# Mutating a minibinder against an Actinomycetes ATPase domain protein

The target is a histidine kinase/HSP90-like ATPase domain-containing protein from an Actinomycetes bacterium.

Target sequence, possibly a single domain of the protein: MDEIEILLLGDLTISVAAPASETLMLLIDMAHELGEISYLDPSAGLLEIVIEFVEEPTSSVLLSMQGRGNATTEVFCSVEPLSGGVSPPADAVARLLHRTLIHADSP

Starting minibinder sequence: GRYRYVNQPLRFRRDPKTGKLKPLSKDARDLNRPIEPSEIPPEDIIPVSEKGDRVYIVFRYLREVQ

The two are predicted to dock like this:
Amino acid sequence: MDEIEILLLGDLTISVAAPASETLMLLIDMAHELGEISYLDPSAGLLEIVIEFVEEPTSSVLLSMQGRGNATTEVFCSVEPLSGGVSPPADAVARLLHRTLIHADSP
Amino acid sequence: GRYRYVNQPLRFRRDPKTGKLKPLSKDARDLNRPIEPSEIPPEDIIPVSEKGDRVYIVFRYLREVQ
Repeated sequence: MDEIEILLLGDLTISVAAPASETLMLLIDMAHELGEISYLDPSAGLLEIVIEFVEEPTSSVLLSMQGRGNATTEVFCSVEPLSGGVSPPADAVARLLHRTLIHADSP
Repeated sequence: GRYRYVNQPLRFRRDPKTGKLKPLSKDARDLNRPIEPSEIPPEDIIPVSEKGDRVYIVFRYLREVQ
């Protein structure tokens, strides 16, 4: 399978047409593209990435995966600044994550 | 509008003296305030995960979608 369907559902949810284990590998690859992983708990489906933004403060992006059967995984995010200030809005971050996942999945 | 369940992963810090959780994340439903653990119905908590003094709770709630 050379291509996995990755959809942005609403402003906070990314749907990945893959099981949770495969989705986690995609998220880890995405995380290395975007910043540094500060926390990973595969059994809880949690991944935290520290991302340096150009015009917003460095922020923690916390991801939660939830498998929907064996075919689909939903990914949710929350964004907080590490120290202070105002992080990018969650929908802007979700769009960034979505674009990065599509790029990483391409041959 | 229509509604669907969504998850918000949340961060807390555990006070080492009292064991109480201090919220580090804002409520996605009202970004001007933190969300306290007592506000999360137990049936809407999915995984809980901990590392050191950090506690992560995934909160399920209804959100209006377009």

Every structure and binding outcome here is predicted by computation, and none is measured.

Design 1. With the starting sequence as the parent, N7Y, R11T and E50M are together predicted to weaken binding. The binder's Arg11 forms a salt bridge with target Glu48 and hydrogen bonds with Ser60 and Ser78, all of which the shorter threonine gives up. Binder Tyr7 trades a hydrogen bond to target Gln66 for a backbone one to Ser64, while position 50 stays peripheral. Losing the arginine's network is a plausible cost, and the parent is kept.

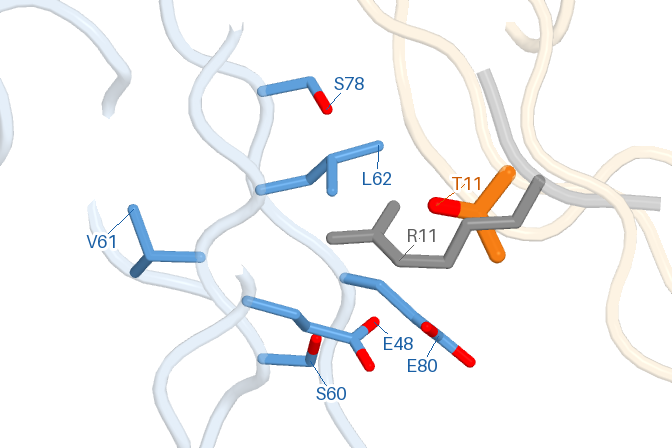
R11T near target Glu48, Ser60 and Ser78, with the old side chain in gray, the new one in orange and target residues in blue. Dashes in these pictures mark polar contacts in a single prediction; only those that persist from model to model count as bonds in the text.

Design 2. The mutations are R4M, R11L and S49T, and predicted affinity decreases sharply. The binder can no longer be placed reliably, so only the parent's contacts offer clues. Both arginines lose the charge that pairs them with target Glu74 and Glu48, and threonine adds a methyl group where binder Ser49 hydrogen-bonds to target Tyr39 and Asp41.

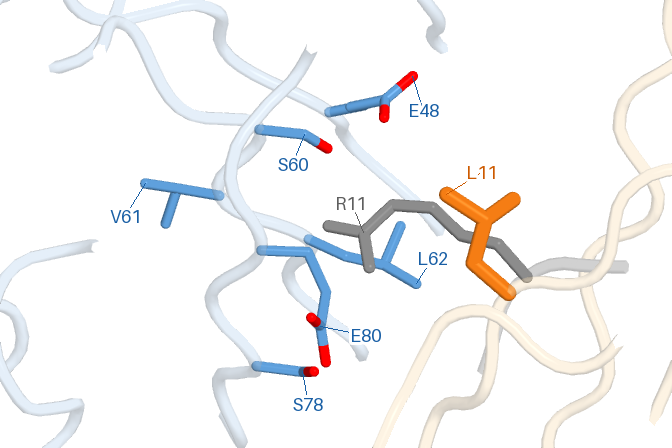
R11L beside target Glu48, Leu62 and Glu80.

Design 3. Combining N7M with S49M is predicted to be strongly deleterious, and leaves the binding mode uncertain. In the parent, Asn7 hydrogen-bonds to target Gln66, and Ser49 to target Tyr39 and Asp41. Methionine's side chain is a poor substitute in such bonds, and it may be too long for the space that serine occupies.

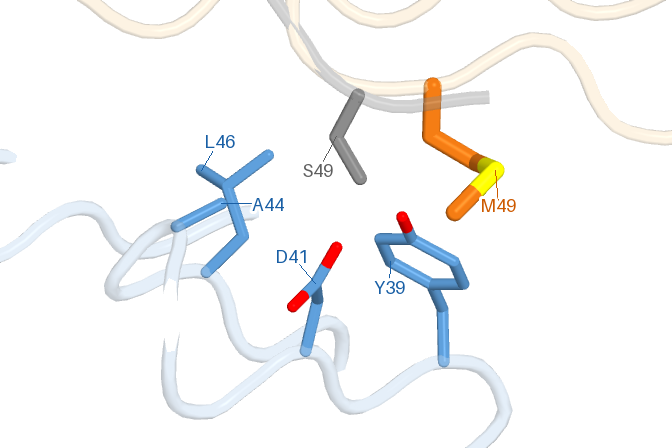
S49M with target Tyr39, Asp41, Ala44 and Leu46.

Design 4. A design carrying R4I and R63L is expected to be a much weaker binder. No dependable complex emerges. Isoleucine cannot keep the binder's salt bridge to target Glu74, while binder Arg63 only grazes target Asp11 and Leu12 to begin with. Removing two positive charges facing an acidic target may matter, but these contacts hardly explain so large an effect.

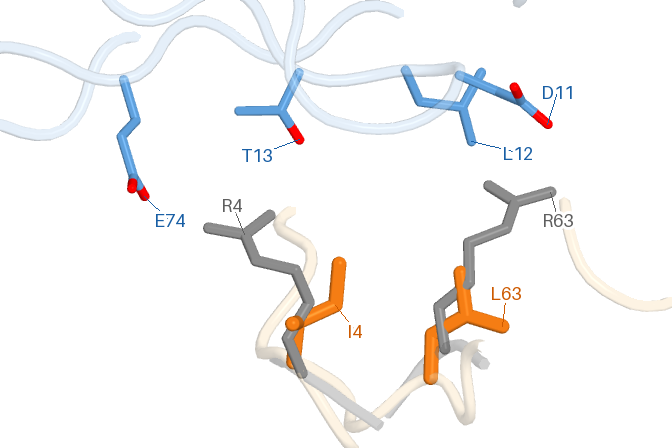
R4I and R63L near target Asp11, Leu12 and Glu74.

Design 5. N7Y, R11W and E50M are predicted to weaken binding greatly, and the binder's position is unresolved. The only difference from design 1 is tryptophan instead of threonine at binder position 11. Both remove the salt bridge to target Glu48, so the further loss suggests that the bulky indole fits poorly there.

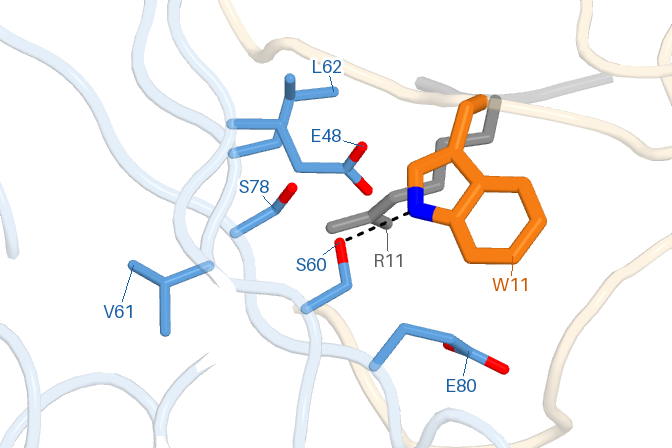
R11W among target Glu48, Ser60, Leu62 and Glu80.

Design 6. With N7Y, P47A and E50M, predicted affinity increases. Binder Tyr7 lies against target Gln66 and makes a backbone hydrogen bond to Ser64. Binder Met50 gains a backbone bond to target Tyr39, and Ala47 preserves the contact with target Ala44. Unlike design 1, this design keeps Arg11 and removes a proline from a strand, which may let that backbone settle against the target. It becomes the parent, with all three mutations.

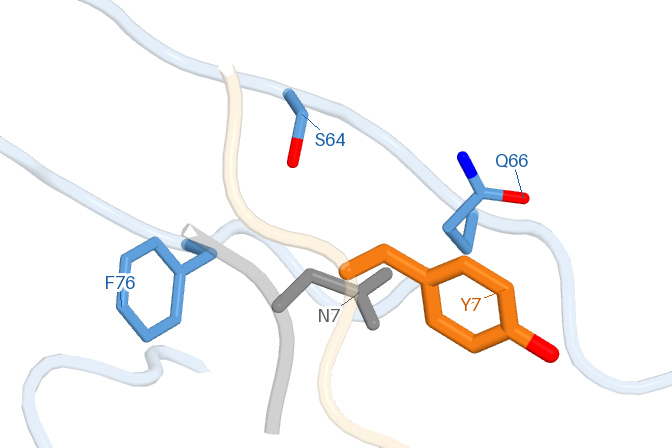
N7Y beside target Ser64, Gln66 and Phe76.

Design 7. The set R4K, S49A and R54S is predicted to be deleterious. Binder Lys4 retains the salt bridge to target Glu74 but sits near the target's Arg68, a like charge. Ala49 lacks the hydroxyl that bonds to target Tyr39 and Asp41, and Ser54 loses the arginine's contacts with target Ser38, Tyr39 and Glu48. Any of these could contribute, and design 6 remains the parent.

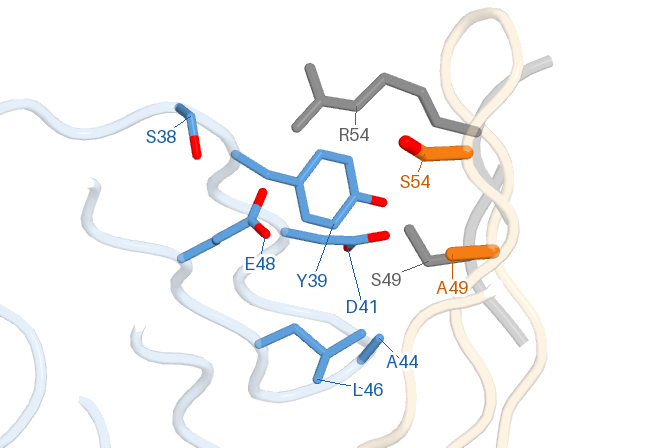
S49A and R54S with target Ser38, Tyr39, Asp41 and Glu48.

Design 8. After P9M, S25H and Y56N, predicted affinity decreases steeply, and no bound arrangement can be trusted. The parent's Pro9 nestles among target Leu62, Leu63, Ser64 and Phe76, while its Tyr56 covers target Tyr39, Leu46 and Leu62 and hydrogen-bonds to Glu48. Disrupting this largely nonpolar core seems a likelier cause than changing the binder's peripheral Ser25.

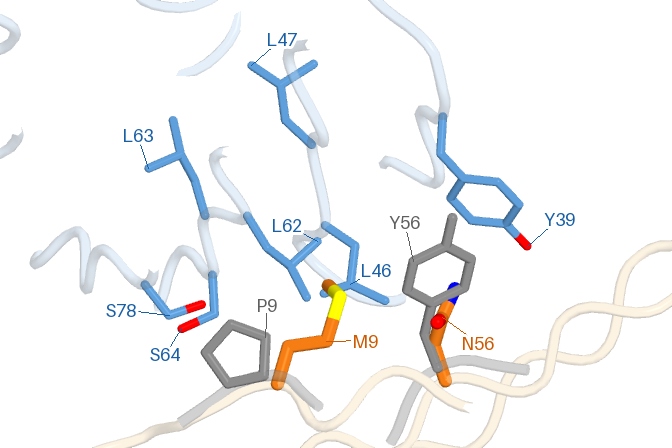
P9M and Y56N, laid onto the parent's pose, near target Tyr39, Leu46, Leu62 and Ser64.

Design 9. Y7S, A28D and R63K are expected to give a far weaker binder. The binder shifts, and its Ser7 only brushes target Gln66 and Phe76, without the backbone bond to Ser64. Binder Lys63 loses the salt bridge that this parent's arginine makes with target Asp11, and Asp28 finds no stable partner. The tyrosine ring may help hold its strand in place, though that effect is not isolated.

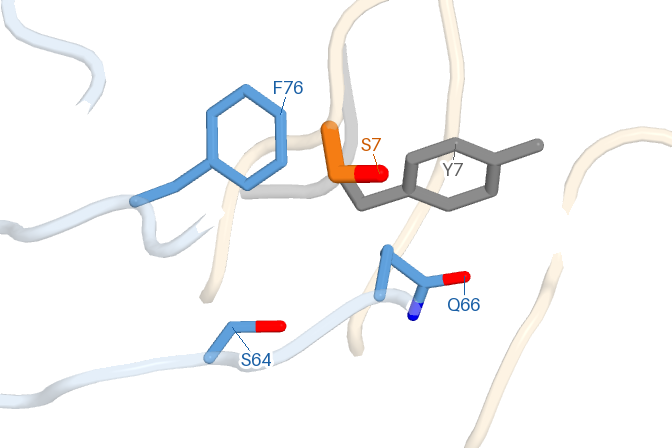
Y7S near target Ser64, Gln66 and Phe76.

Design 10. Together, L24F, S25V and I46V are predicted to be highly deleterious. The model cannot settle on a complex. In the parent, Leu24 and Ser25 lie at the fringe of target Glu80, and Ile46 scarcely reaches target Gln66, so the contacts do not explain this result.

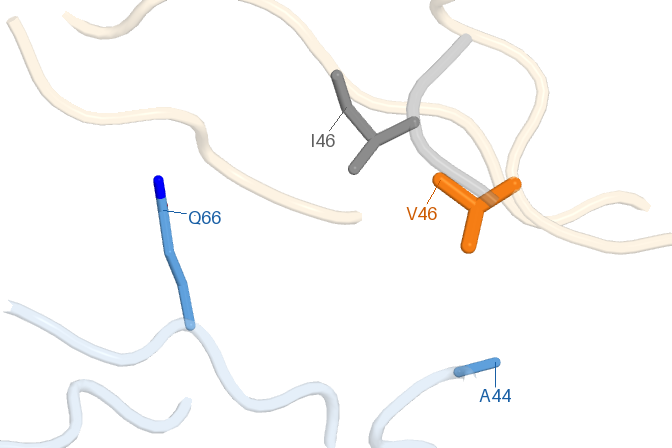
I46V with target Ala44 and Gln66.

Design 11. The pair R11T and P37V is predicted to strengthen binding. Binder Thr11 gives up the salt bridge to target Glu48, and position 37 has no lasting target contact before or after. The gains appear elsewhere: binder Arg4 reaches target Asp11 and Thr13, and Tyr7 meets target Phe76. Arg11 has fewer interactions in this parent than at the start, which may make it cheaper to replace than in design 1. Neither mutation can be credited alone, and both pass into the new parent.

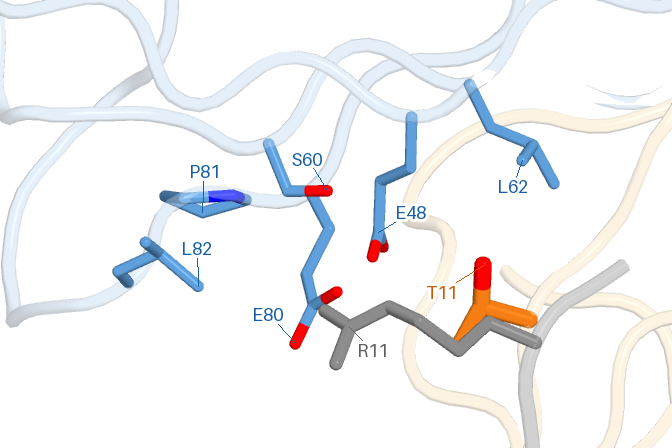
R11T beside target Glu48, Leu62 and Glu80.

Design 12. Predicted affinity responds to R4M, K26V and I46F with an increase. Binder Phe46 rests against target Gln66, which isoleucine hardly reaches. Val26 loses lysine's contact with target Pro81 but keeps the main-chain hydrogen bond with Val79. Met4 surrenders the salt bridges to target Asp11 and Glu74, so those appear dispensable here. The new aromatic contact may outweigh the losses, and this design becomes the parent.

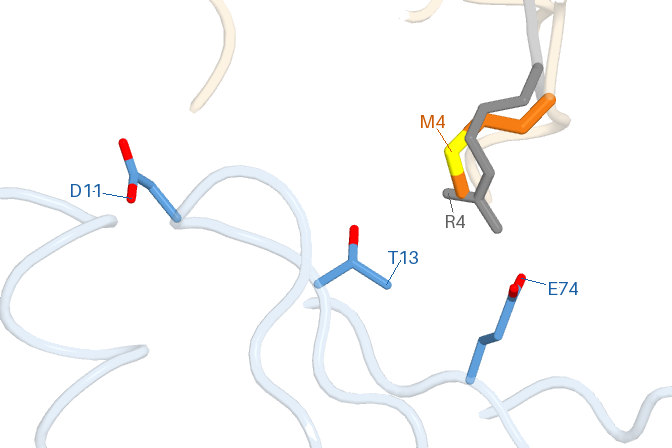
R4M near target Asp11, Thr13 and Glu74.

Design 13. Introducing Y7E, L10F and F46H is predicted to weaken binding. The contacts give no obvious reason: binder Glu7 keeps tyrosine's partners and adds a salt bridge to target Arg68, His46 hydrogen-bonds to target Gln66, and Phe10 remains marginal. Perhaps the new polar bonds do not repay the cost of stripping water from these groups. The parent is unchanged.

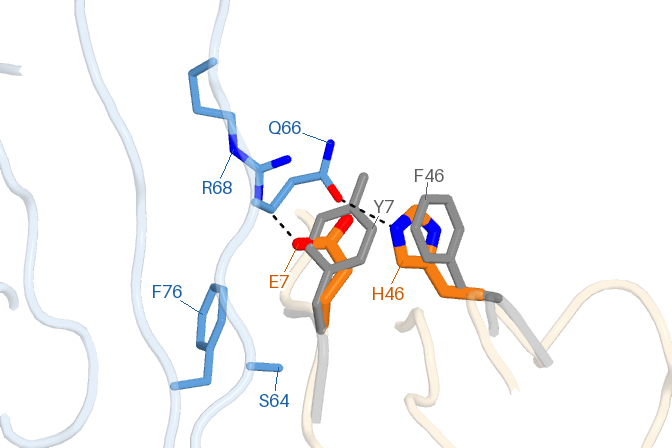
Y7E and F46H with target Ser64, Gln66, Arg68 and Phe76.

Design 14. With Y7T and V26S, the design is expected to be a much weaker binder. It moves on the target, losing the backbone bonds from position 7 to target Ser64 and from position 26 to target Val79. Binder Val6 also leaves target Phe76. As in design 9, a small residue at position 7 accompanies a displaced binder, suggesting that backbone bonds depend on side chains to position them.

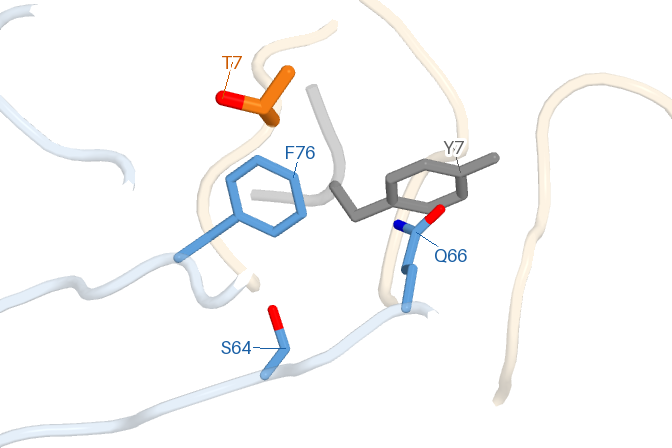
Y7T beside target Ser64, Gln66 and Phe76.

Design 15. V6A, K51R and Y56N are predicted to be severely deleterious, with no credible placement of the binder. Alanine offers target Phe76 less surface than valine, and arginine alters a residue that touches target Ser38 and Tyr39. Asparagine cannot span the patch that binder Tyr56 covers. Y56N also occurs in design 8, which makes it a suspect, though it is never tested alone.

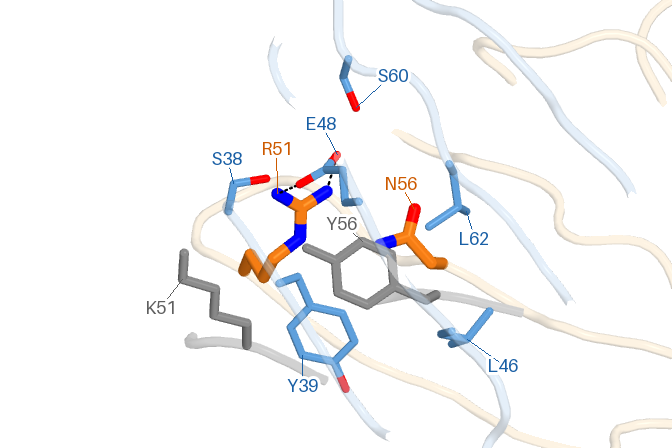
Y56N and K51R near target Ser38, Tyr39, Leu46 and Glu48.

Design 16. Under A28M and Y56W, predicted affinity decreases greatly. Binder Trp56 still contacts target Tyr39, Leu46 and Leu62, but tyrosine's hydrogen bond to Glu48 is gone. Binder Met28 reaches target Ala90, while its loop neighbors Leu24 and Val26 let go of target Glu80 and Val79. The missing hydroxyl, a disturbed loop or both could be responsible, and neither mutation is kept.

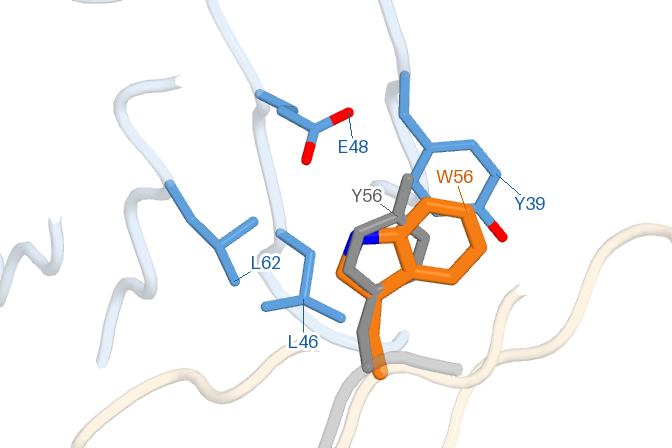
Y56W among target Tyr39, Leu46, Glu48 and Leu62.

The best design overall is design 12, which carries R4M, N7Y, R11T, K26V, P37V, I46F, P47A and E50M. Its interface is modelled with confidence, and it is expected to be a much stronger binder than the starting design.

Final sequence: GRYMYVYQPLTFRRDPKTGKLKPLSVDARDLNRPIEVSEIPPEDIFAVSMKGDRVYIVFRYLREVQ

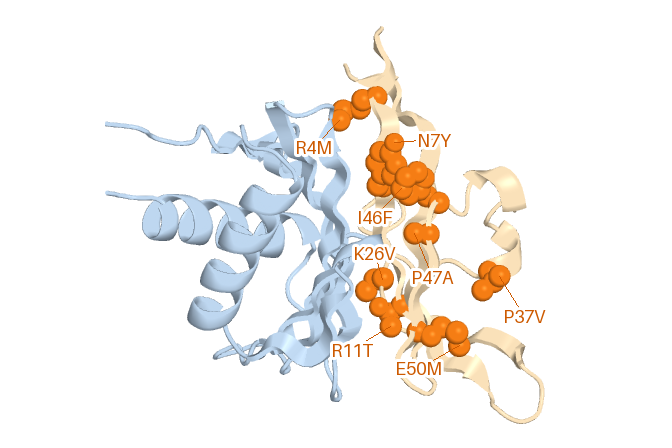
The final complex, with the target in pale blue, the binder in pale orange and side chains that differ from the start as orange spheres.

The predictions favor a binder that covers the target's exposed strands with nonpolar and aromatic side chains, although mutations always come in groups and individual roles are inferred. Binder Val6 and Pro9 supply compact surfaces for target Phe76, with Pro9 also reaching target Leu62, and binder Val58 meets target Leu46. Aromatic rings at binder positions 7 and 46 suit the area around target Gln66. Position 56 favors tyrosine, whose ring covers target Tyr39, Leu46 and Leu62 while its hydroxyl can bond to Glu48.

Around this core, the favored binder has a small hydrogen-bonding serine at 49 for target Tyr39 and Asp41, and a positive Arg54 for target Glu48 and Glu80. It also preserves backbone bonds from positions 7, 9, 26 and 50, while doing without arginine at 4 and 11. The predictions disfavor designs with small residues at 7, tryptophan at 11, or replacements for Pro9, Ser49 or Tyr56, and they caution against trading aromatic contacts for extra polar bonds.